The starting design was an antibody Fv, with a heavy chain (HC) and a light chain (LC), modelled against an RpiR-family transcriptional regulator from Staphylococcus, possibly just one domain of it.

Target sequence: MVLDHLINENFEQLTENDLHIMSIIHQHIDEMTSMKIHDLSLLTHTSISTIHRLVKKLGFEGYSDFKFLFKNGKS

Starting design: VH: EVQLVESGGGLVQPGRSLTLSCGASGFTFSLGLMHWVRQAPGKGLEWVSGIFGDFSVTGYADSVKGRFIISRDNAKNSLYLHMRSLTAEDTALYYCAKMSIPAESNAKYFDYWGQGTLVTVSS VL: QSVLTQPPSVSAAPGQKVAISCSGSTSNIGRYAVSWYQQFPGTAPKLLLYDDRPGSSGIPDRFSGSKSGTSATLGITGLQTGDEAVYFCSTYGGEVMSMLFGGGTKLTVL

The predicted pose of the binder on its target:
């Protein structure tokens, strides 16, 4: 799965909170194509800025760029 | 309160298999970074294996690669270590441990440990 | 053989101070914060320090941690007989999920 690959490649720099966000995304993977960053912020109990920093750590330019991983429900 | 309780240890012959279990409570298990750490009698600590997520993010010490498989069942709040091809060098007290990664440091550490379950590999 | 090197034992009198060293390399201690564990006979290890911080609010200020280059040091002042234990250093191993431990140092309080 692509999320596992991202975690494996970036584990050194991920915080525990980053990993918790990734786990919640995994649990809601079928909903990610329509998930606004504000909705993810509420779902994860984290700030939008925290999610934005996570997405940058994973090598994406922004949340919209990150969301392309989930189109067609195929992560 | 976080609690980790290991079980499944015992006396086994070399070449045989054994499965260890760890029951967890007091935290959201599906979000836990879970590990096995072992200690041979009178010796130091050795990290064995770790797992995060649904079986897809794992690590193994070189000494156990290809012989041990870590797994978890989040519905049962349980962590497992499936040990195969055991040798006398695997004789140890096996701890279940929970890893934490703090926000303000690049530290990674075990802040919760079980009591351990003893595995003795002997003829 | 541990990747992280600790002296096998140290000793000092009650009320004195001791330093326990942990030596590694640029690929481990040189990159990652060090943690220290205390282990009494017959019990599981207990997190004492991570980086320069206590593992919990119950850890006395007389325990301190520092590092320089590829070496880390656990300092204990005001030694008490109850501090007699084995102390392990630990740091991230570099590969996903991996952790390194030192061989342990037995502290004797004479």
């Amino acid at each position: 799965m692509v999320l596992d690959h991202l975690i494996n490649e970036n584990f050194e720099q991920l915080t525990e909170n980053d990993l918790h966000i990734m786990s919640i995304i995994h649990q809601h993977i079928d909903e990610m194509t329509s998930m606004k960053i504000h909705d993810l912020s509420l779902l994860t109990h984290t700030s939008i800025s925290t999610i934005h920093r996570l997405v940058k750590k994973l090598g994406f330019e922004g949340y919209s760029d990150f969301k392309f991983l989930f189109k067609n429900g195929k992560s | 309160e976080v609690q980790l309780v290991e079980s499944g240890g015992g006396l086994v012959q070399p070449g045989r298999s054994l499965t260890l279990s760890c029951g967890a409570s007091g935290f959201t298990f599906s979000l836990g970074l879970m590990h096995w750490v072992r200690q041979a009698p009178g010796k130091g600590l050795e990290w064995v294996s770790g797992i995060f997520g649904d079986f897809s993010v794992t690590g193994y010490a070189d000494s156990v690669k290809g012989r041990f498989i870590i797994s978890r069942d989040n519905a049962k709040n349980s962590l497992y270590l499936h040990m195969r091809s055991l040798t006398a060098e695997d004789t140890a007290l096996y701890y279940c441990a929970k890893m934490s990664i703090p926000a303000e440091s690049n530290a990674k550490y075990f802040d919760y440990w079980g009591q351990g379950t003893l595995v003795t590999v002997s003829s | 053989q541990s990747v992280l090197t600790q002296p096998p034992s140290v000793s000092a009198a009650p009320g004195q101070k001791v330093a326990i060293s942990c030596s590694g390399s640029t690929s481990n201690i040189g990159r990652y914060a060090v943690s220290w564990y205390q282990q009494f006979p017959g019990t599981a290890p207990k997190l004492l320090l991570y980086d320069d911080r206590p593992g919990s609010s119950g850890i006395p200020d007389r325990f301190s941690g520092s590092k320089s280059g590829t070496s880390a040091t656990l300092g204990i002042t005001g030694l008490q007989t109850g501090d007699e234990a084995v102390y392990f250093c630990s740091t991230y191993g570099g590969e996903v999920m991996s952790m390194l431990f030192g061989g342990g140092t037995k502290l004797t309080v004479l």

All structures and binding outcomes here were computational predictions, and none was measured. Numbering runs sequentially along each chain rather than following an antibody scheme.

The Fv sat on two helical stretches of the target and the short loop between them. HC L33 and K108 and LC Y92, V96 and M97 gathered around target F11. In CDR-H2, HC F52 and V57 rested on target I7, while HC L33 and F52 also reached target L19. Target E12 formed a salt bridge with LC R31 and a hydrogen bond with LC Y32. Target E16 paired with HC K98 and hydrogen-bonded to the backbone of HC I101.

## Mutant 1: HC S56D

HC S56D was expected to enhance affinity over the starting design. The CDR-H2 serine had only grazed target D4 and N8. The aspartate packed against D4, its backbone hydrogen-bonded to both residues, and neighbouring HC F55 gained contact with target M1. Since the new bonds came from the backbone, the change may have seated the loop well enough to offset placing two acids together. This mutant became the current lead.

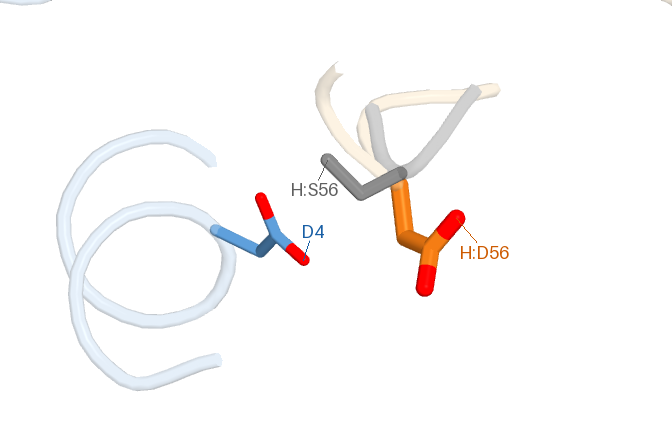
HC S56D beside target D4, with the old side chain in gray, the new one in orange and the target in blue. Dashes in these pictures mark polar contacts in a single prediction; the text goes by what most predictions agree on, which may be fewer bonds.

## Mutant 2: HC L33Y + HC F52Y + LC Y92F

HC L33Y + HC F52Y + LC Y92F was far inferior to the current lead by the score. Previously, HC L33 had touched target F11 and L19, HC F52 target I7 and L19, and LC Y92 target F11 and E12. The mutant could not be placed reliably on the target. Extra bulk and hydroxyl groups may have crowded a nonpolar patch, but no single change could be blamed.

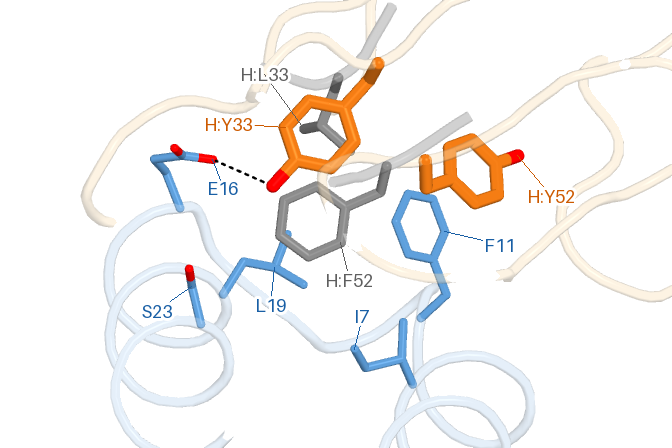
HC L33Y and HC F52Y with target I7, F11, E16, L19 and S23.

## Mutant 3: HC S100E

HC S100E was expected to reduce affinity. In CDR-H3, a serine that had brushed target E16 became a negative charge close to it. HC I101 lost its packing on E16, and HC F55 lost target M1. Repulsion was a plausible cause, and unlike the acid at HC 56, this one brought no compensating bonds.

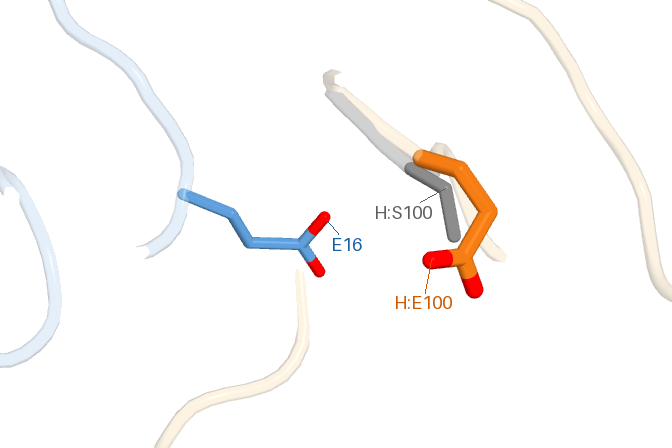
HC S100E near target E16.

## Mutant 4: HC E104D

With HC E104D, predicted affinity was essentially unchanged. Neither acid made a lasting contact with the target, so shortening this CDR-H3 side chain probably mattered little, although HC D56 lost its packing on target D4. The change was not kept.

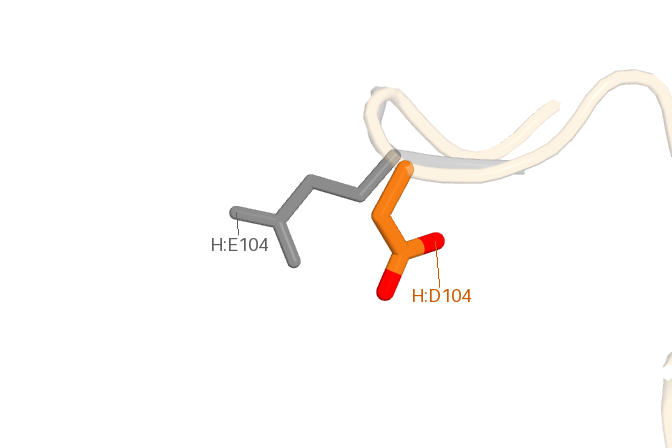
HC E104D, with no target residue close enough to be drawn.

## Mutant 5: HC I101V

By the score, HC I101V was inferior to the current lead. Valine retained isoleucine's packing on target T15 and E16 and its backbone bonds to E16, and only the distant contact between HC F55 and target M1 disappeared. One less carbon may have filled the space less well, but the contacts offered no clear explanation.

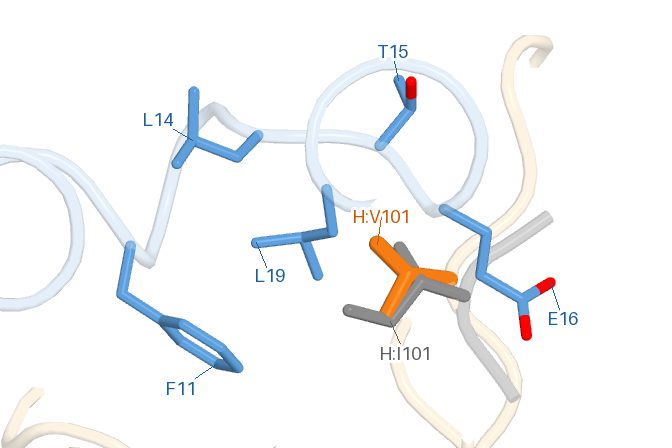
HC I101V with target F11, L14, T15, E16 and L19.

## Mutant 6: HC F55E

A large reduction in affinity was expected from HC F55E. This CDR-H2 phenylalanine had lain across target M1, L3, D4, I7, M22, S23 and H26, bridging both helical stretches. With glutamate, no dependable binding arrangement emerged. The likely cost was twofold: a broad nonpolar contact vanished, and a charge would have to sit among hydrophobic residues, near acidic target D4.

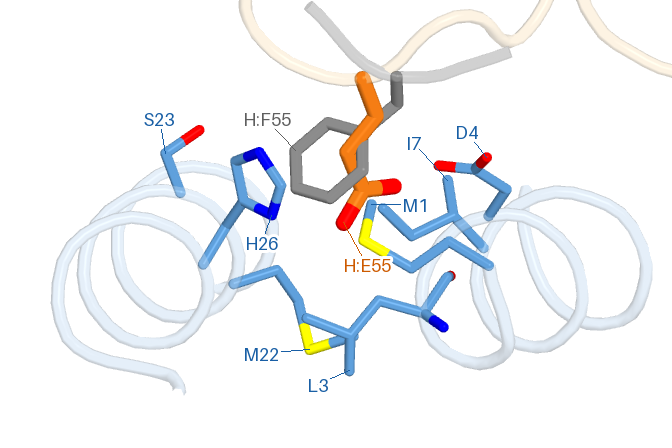
HC F55E laid onto the earlier design's pose, with target M1, L3, D4, I7, M22, S23 and H26.

## Mutant 7: HC V57I + HC K108L + LC Y32K

HC V57I + HC K108L + LC Y32K was inferior by the score. HC I57 touched target I7 as valine had. HC L108 stayed against target F11 but could not supply lysine's hydrogen bond to the backbone of target E12. LC K32 still packed on E12 and bonded to its backbone, in place of the tyrosine's hydrogen bond. HC D56 also lost its hold on target D4 and N8. Either set of lost bonds could have contributed.

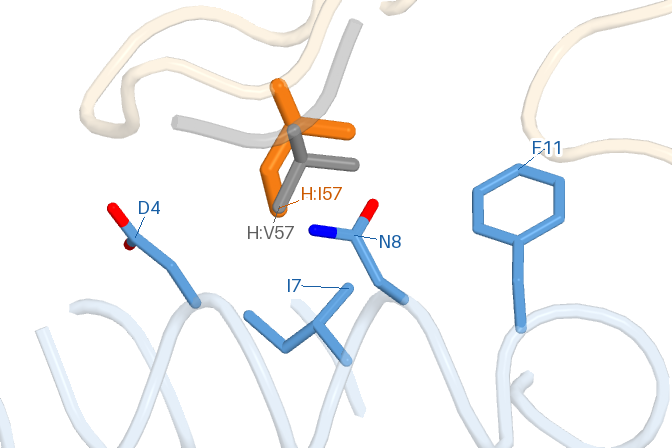
HC V57I with target D4, I7, N8 and F11.

## Mutant 8: HC Y109A

HC Y109A scored about level with the current lead. Neither tyrosine nor alanine consistently reached the target from this CDR-H3 position, which probably explained why a whole ring could be spared. HC S100 gained a hydrogen bond to target E16 without evident benefit, and the tyrosine was retained.

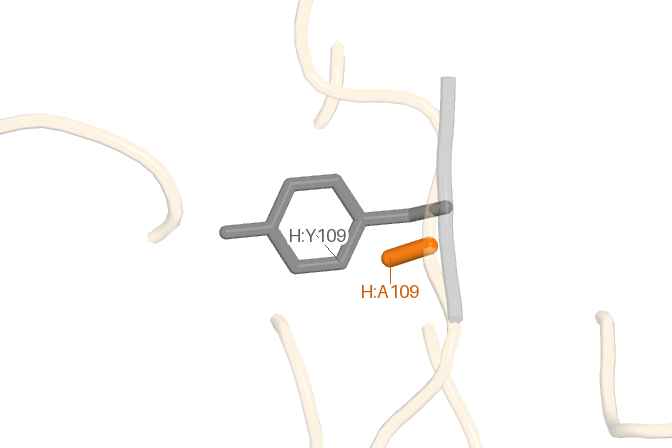
HC Y109A, with no target residue near enough to appear.

## Mutant 9: HC L33R

HC L33R was expected to reduce affinity sharply. The CDR-H1 leucine had nestled against target F11 and L19, whereas the arginine mutant had no trustworthy placement. Although target E16 lay nearby, a long, charged side chain apparently did not suit this nonpolar spot. Together with the earlier tyrosine, this suggested little room for larger, more polar residues.

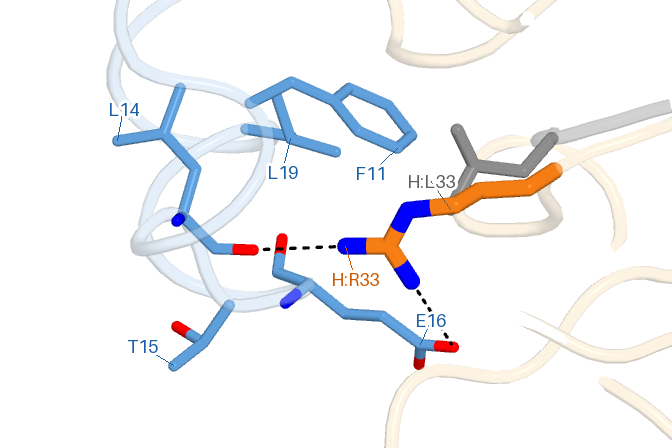
HC L33R with target F11, L14, T15, E16 and L19.

## Mutant 10: HC N106P

HC N106P was superior by the score. The asparagine had made no persistent contact, while proline packed on target Q13. HC M99 also reached target F11, HC V57 reached target D4, and HC P102 formed a backbone-to-backbone bond with target E16. In exchange, HC L31 left target H20, HC L33 left target L19, and HC D56 lost its bond to target N8. Proline restricts the backbone, so it may have held CDR-H3 in a shape that suited the target. The mutant became the current lead, carrying HC S56D with it.

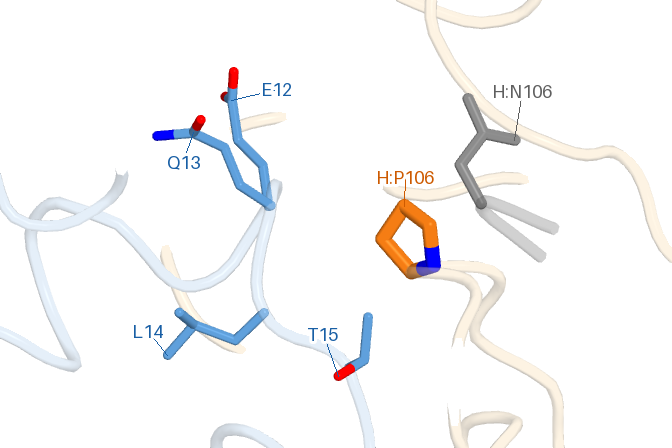
HC N106P with target E12, Q13, L14 and T15.

## Mutant 11: HC D54E + HC S105G + HC K108R

Affinity was expected to fall steeply with HC D54E + HC S105G + HC K108R. HC 54 traded a glancing contact with target H26 for a hydrogen bond to target S23, and HC 105 lost its light touch on target T15. Arginine kept lysine's bonds to the backbone of target F11 and E12 and added one to L14, but stopped packing on F11. Other packing shifted too: HC M99 left F11 as HC I101 reached it, and HC F52 left target I7. Lost packing or a looser glycine-containing loop may have outweighed the extra hydrogen bonds.

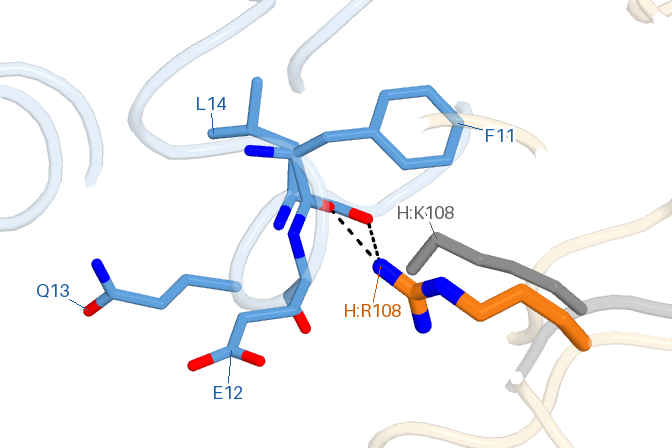
HC K108R with target F11, E12, Q13 and L14.

## Mutant 12: HC D56E + HC I101L + LC M97Y

HC D56E + HC I101L + LC M97Y left expected affinity about where it was. Glutamate preserved both the backbone bond to target D4 and the like-charge pairing. HC L101 extended from target T15 to E16 and L19, and LC Y97 touched target I7 as well as F11. The wider contact brought no net gain, though opposing effects could have cancelled. None of these changes was kept.

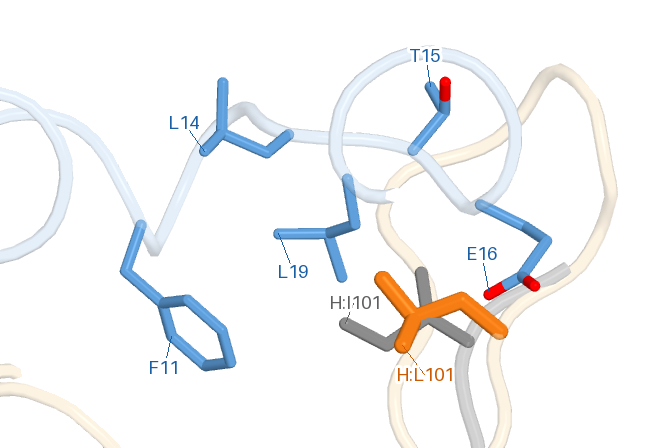
HC I101L with target F11, L14, T15, E16 and L19.

## Mutant 13: HC K108Q

The score placed HC K108Q far below the current lead. Lysine had packed along target F11 and E12 and hydrogen-bonded to both backbones, while glutamine scarcely reached either. Lysine's length and positive tip probably suited the carbonyl oxygens exposed at this helix end. Charge alone might not suffice, since the arginine-containing mutant had also fared badly, albeit with two other changes.

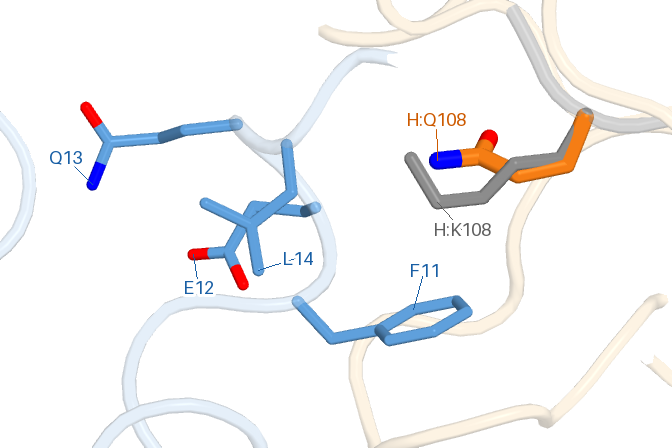
HC K108Q with target F11, E12, Q13 and L14.

## Mutant 14: LC V96T

No appreciable shift in affinity was expected from LC V96T. Threonine, similar in shape to valine, maintained the CDR-L3 packing on target N8 and F11 and added a hydrogen bond to the N8 backbone. HC F55 meanwhile lost target M22. The new bond may only have repaid the cost of taking a hydroxyl out of water, and valine stayed.

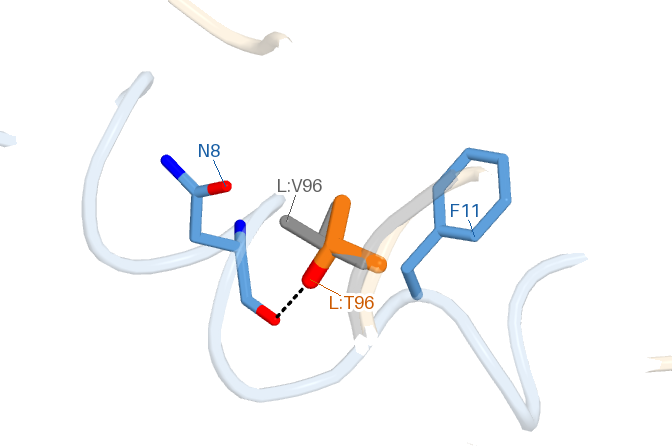
LC V96T beside target N8 and F11.

## Mutant 15: HC D56I + HC I101L + LC G94E

HC D56I + HC I101L + LC G94E was markedly inferior by the score. HC I56 packed on target D4 but lacked aspartate's backbone bond, and HC V57 lost target N8. HC L101 again spread over target T15, E16 and L19. LC G94 had skimmed target E12, whereas glutamate made no stable contact. Since HC I101L had also appeared in a neutral mutant, suspicion fell on the lost bond or the added acid near E12, without separating them.

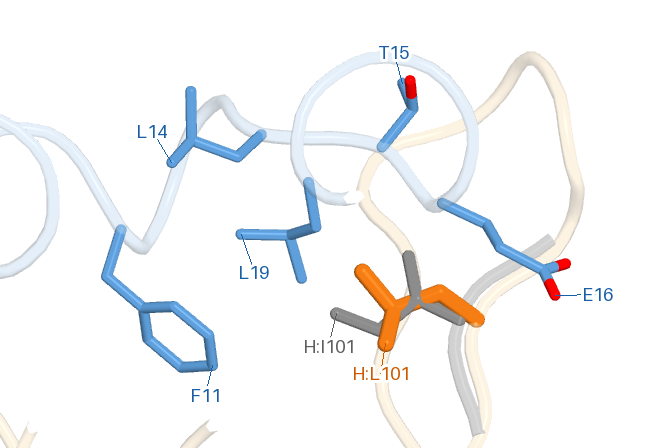
HC I101L among target F11, L14, T15, E16 and L19.

## Mutant 16: HC F55Y + HC I101L + LC V96M

Reduced affinity was expected for HC F55Y + HC I101L + LC V96M. Tyrosine kept phenylalanine's packing on target L3, D4, I7 and H26 and bonded to the M22 backbone, but no longer packed on M1, M22 or S23. HC L101 made the same wider contacts as before. LC M96 lost target F11 and hardly touched N8. Thinner packing at HC 55 and LC 96 was a plausible, though unisolated, cause.

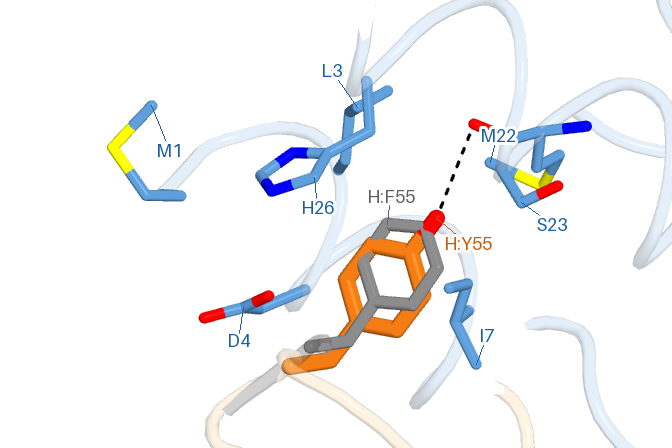
HC F55Y with target M1, L3, D4, I7, M22, S23 and H26.

## Mutant 17: HC F52L + HC D54G + LC M97L

HC F52L + HC D54G + LC M97L was expected to enhance affinity. HC L52 kept target I7 but gave up L19, HC G54 remained as marginal to target H26 as aspartate had been, and LC L97 took over methionine's contact with target F11. Elsewhere, HC I101 reached F11 and HC K108 added a bond to the target L14 backbone. Compact leucines and a more pliable CDR-H2 may have let the Fv settle better, but the credit belonged to the set, which became the current lead.

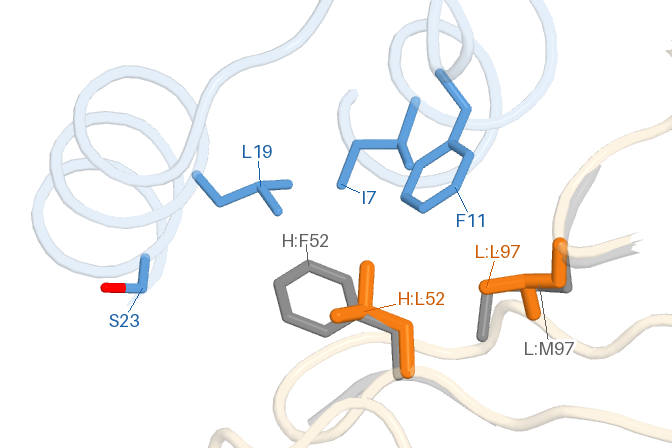
HC F52L and LC M97L with target I7, F11, L19 and S23.

## The resulting design

The best design overall carried HC F52L + HC D54G + HC S56D + HC N106P + LC M97L. It was far superior to the starting design by the score, and its interface was predicted with confidence.

Final design: VH: EVQLVESGGGLVQPGRSLTLSCGASGFTFSLGLMHWVRQAPGKGLEWVSGILGGFDVTGYADSVKGRFIISRDNAKNSLYLHMRSLTAEDTALYYCAKMSIPAESPAKYFDYWGQGTLVTVSS VL: QSVLTQPPSVSAAPGQKVAISCSGSTSNIGRYAVSWYQQFPGTAPKLLLYDDRPGSSGIPDRFSGSKSGTSATLGITGLQTGDEAVYFCSTYGGEVLSMLFGGGTKLTVL

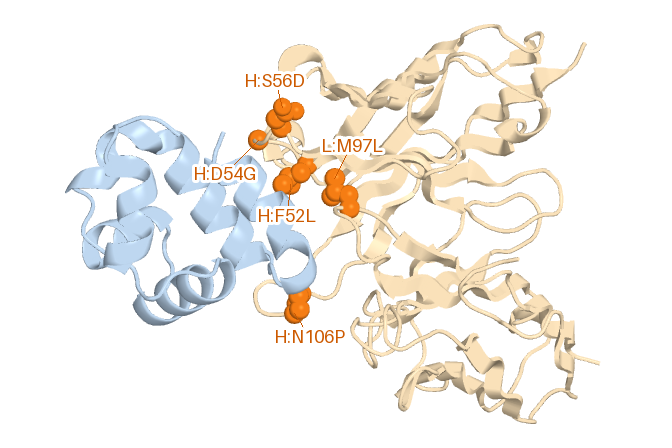
The whole final complex, with the target in pale blue, the binder in pale orange and side chains that differ from the start as orange spheres.

The predictions favored a nonpolar cradle for target F11, built from HC L33, M99 and I101 and LC Y92, V96 and L97, with threonine tolerated at LC 96. They favored phenylalanine at HC 55, spanning target L3, I7, M22, S23 and H26, and aliphatic HC L52 and V57 against I7. Lysine was preferred at HC 108, where it bonded to the backbone of target F11, E12 and L14, while LC Y32 held E12. Aspartate at HC 56 and proline at HC 106 appeared to help position their loops, leaving backbone bonds from HC 56 to target D4 and from HC P102 and A103 to target T15, E16 and N17.

The predictions disfavored arginine at HC 33, glutamate at HC 55, an acid at HC 100 beside target E16, and shorter side chains at HC 101 and 108. Changes at HC 104 and 109, away from the target, offered little, and extra hydrogen bonds were no reason to give up packing on this target's nonpolar patches.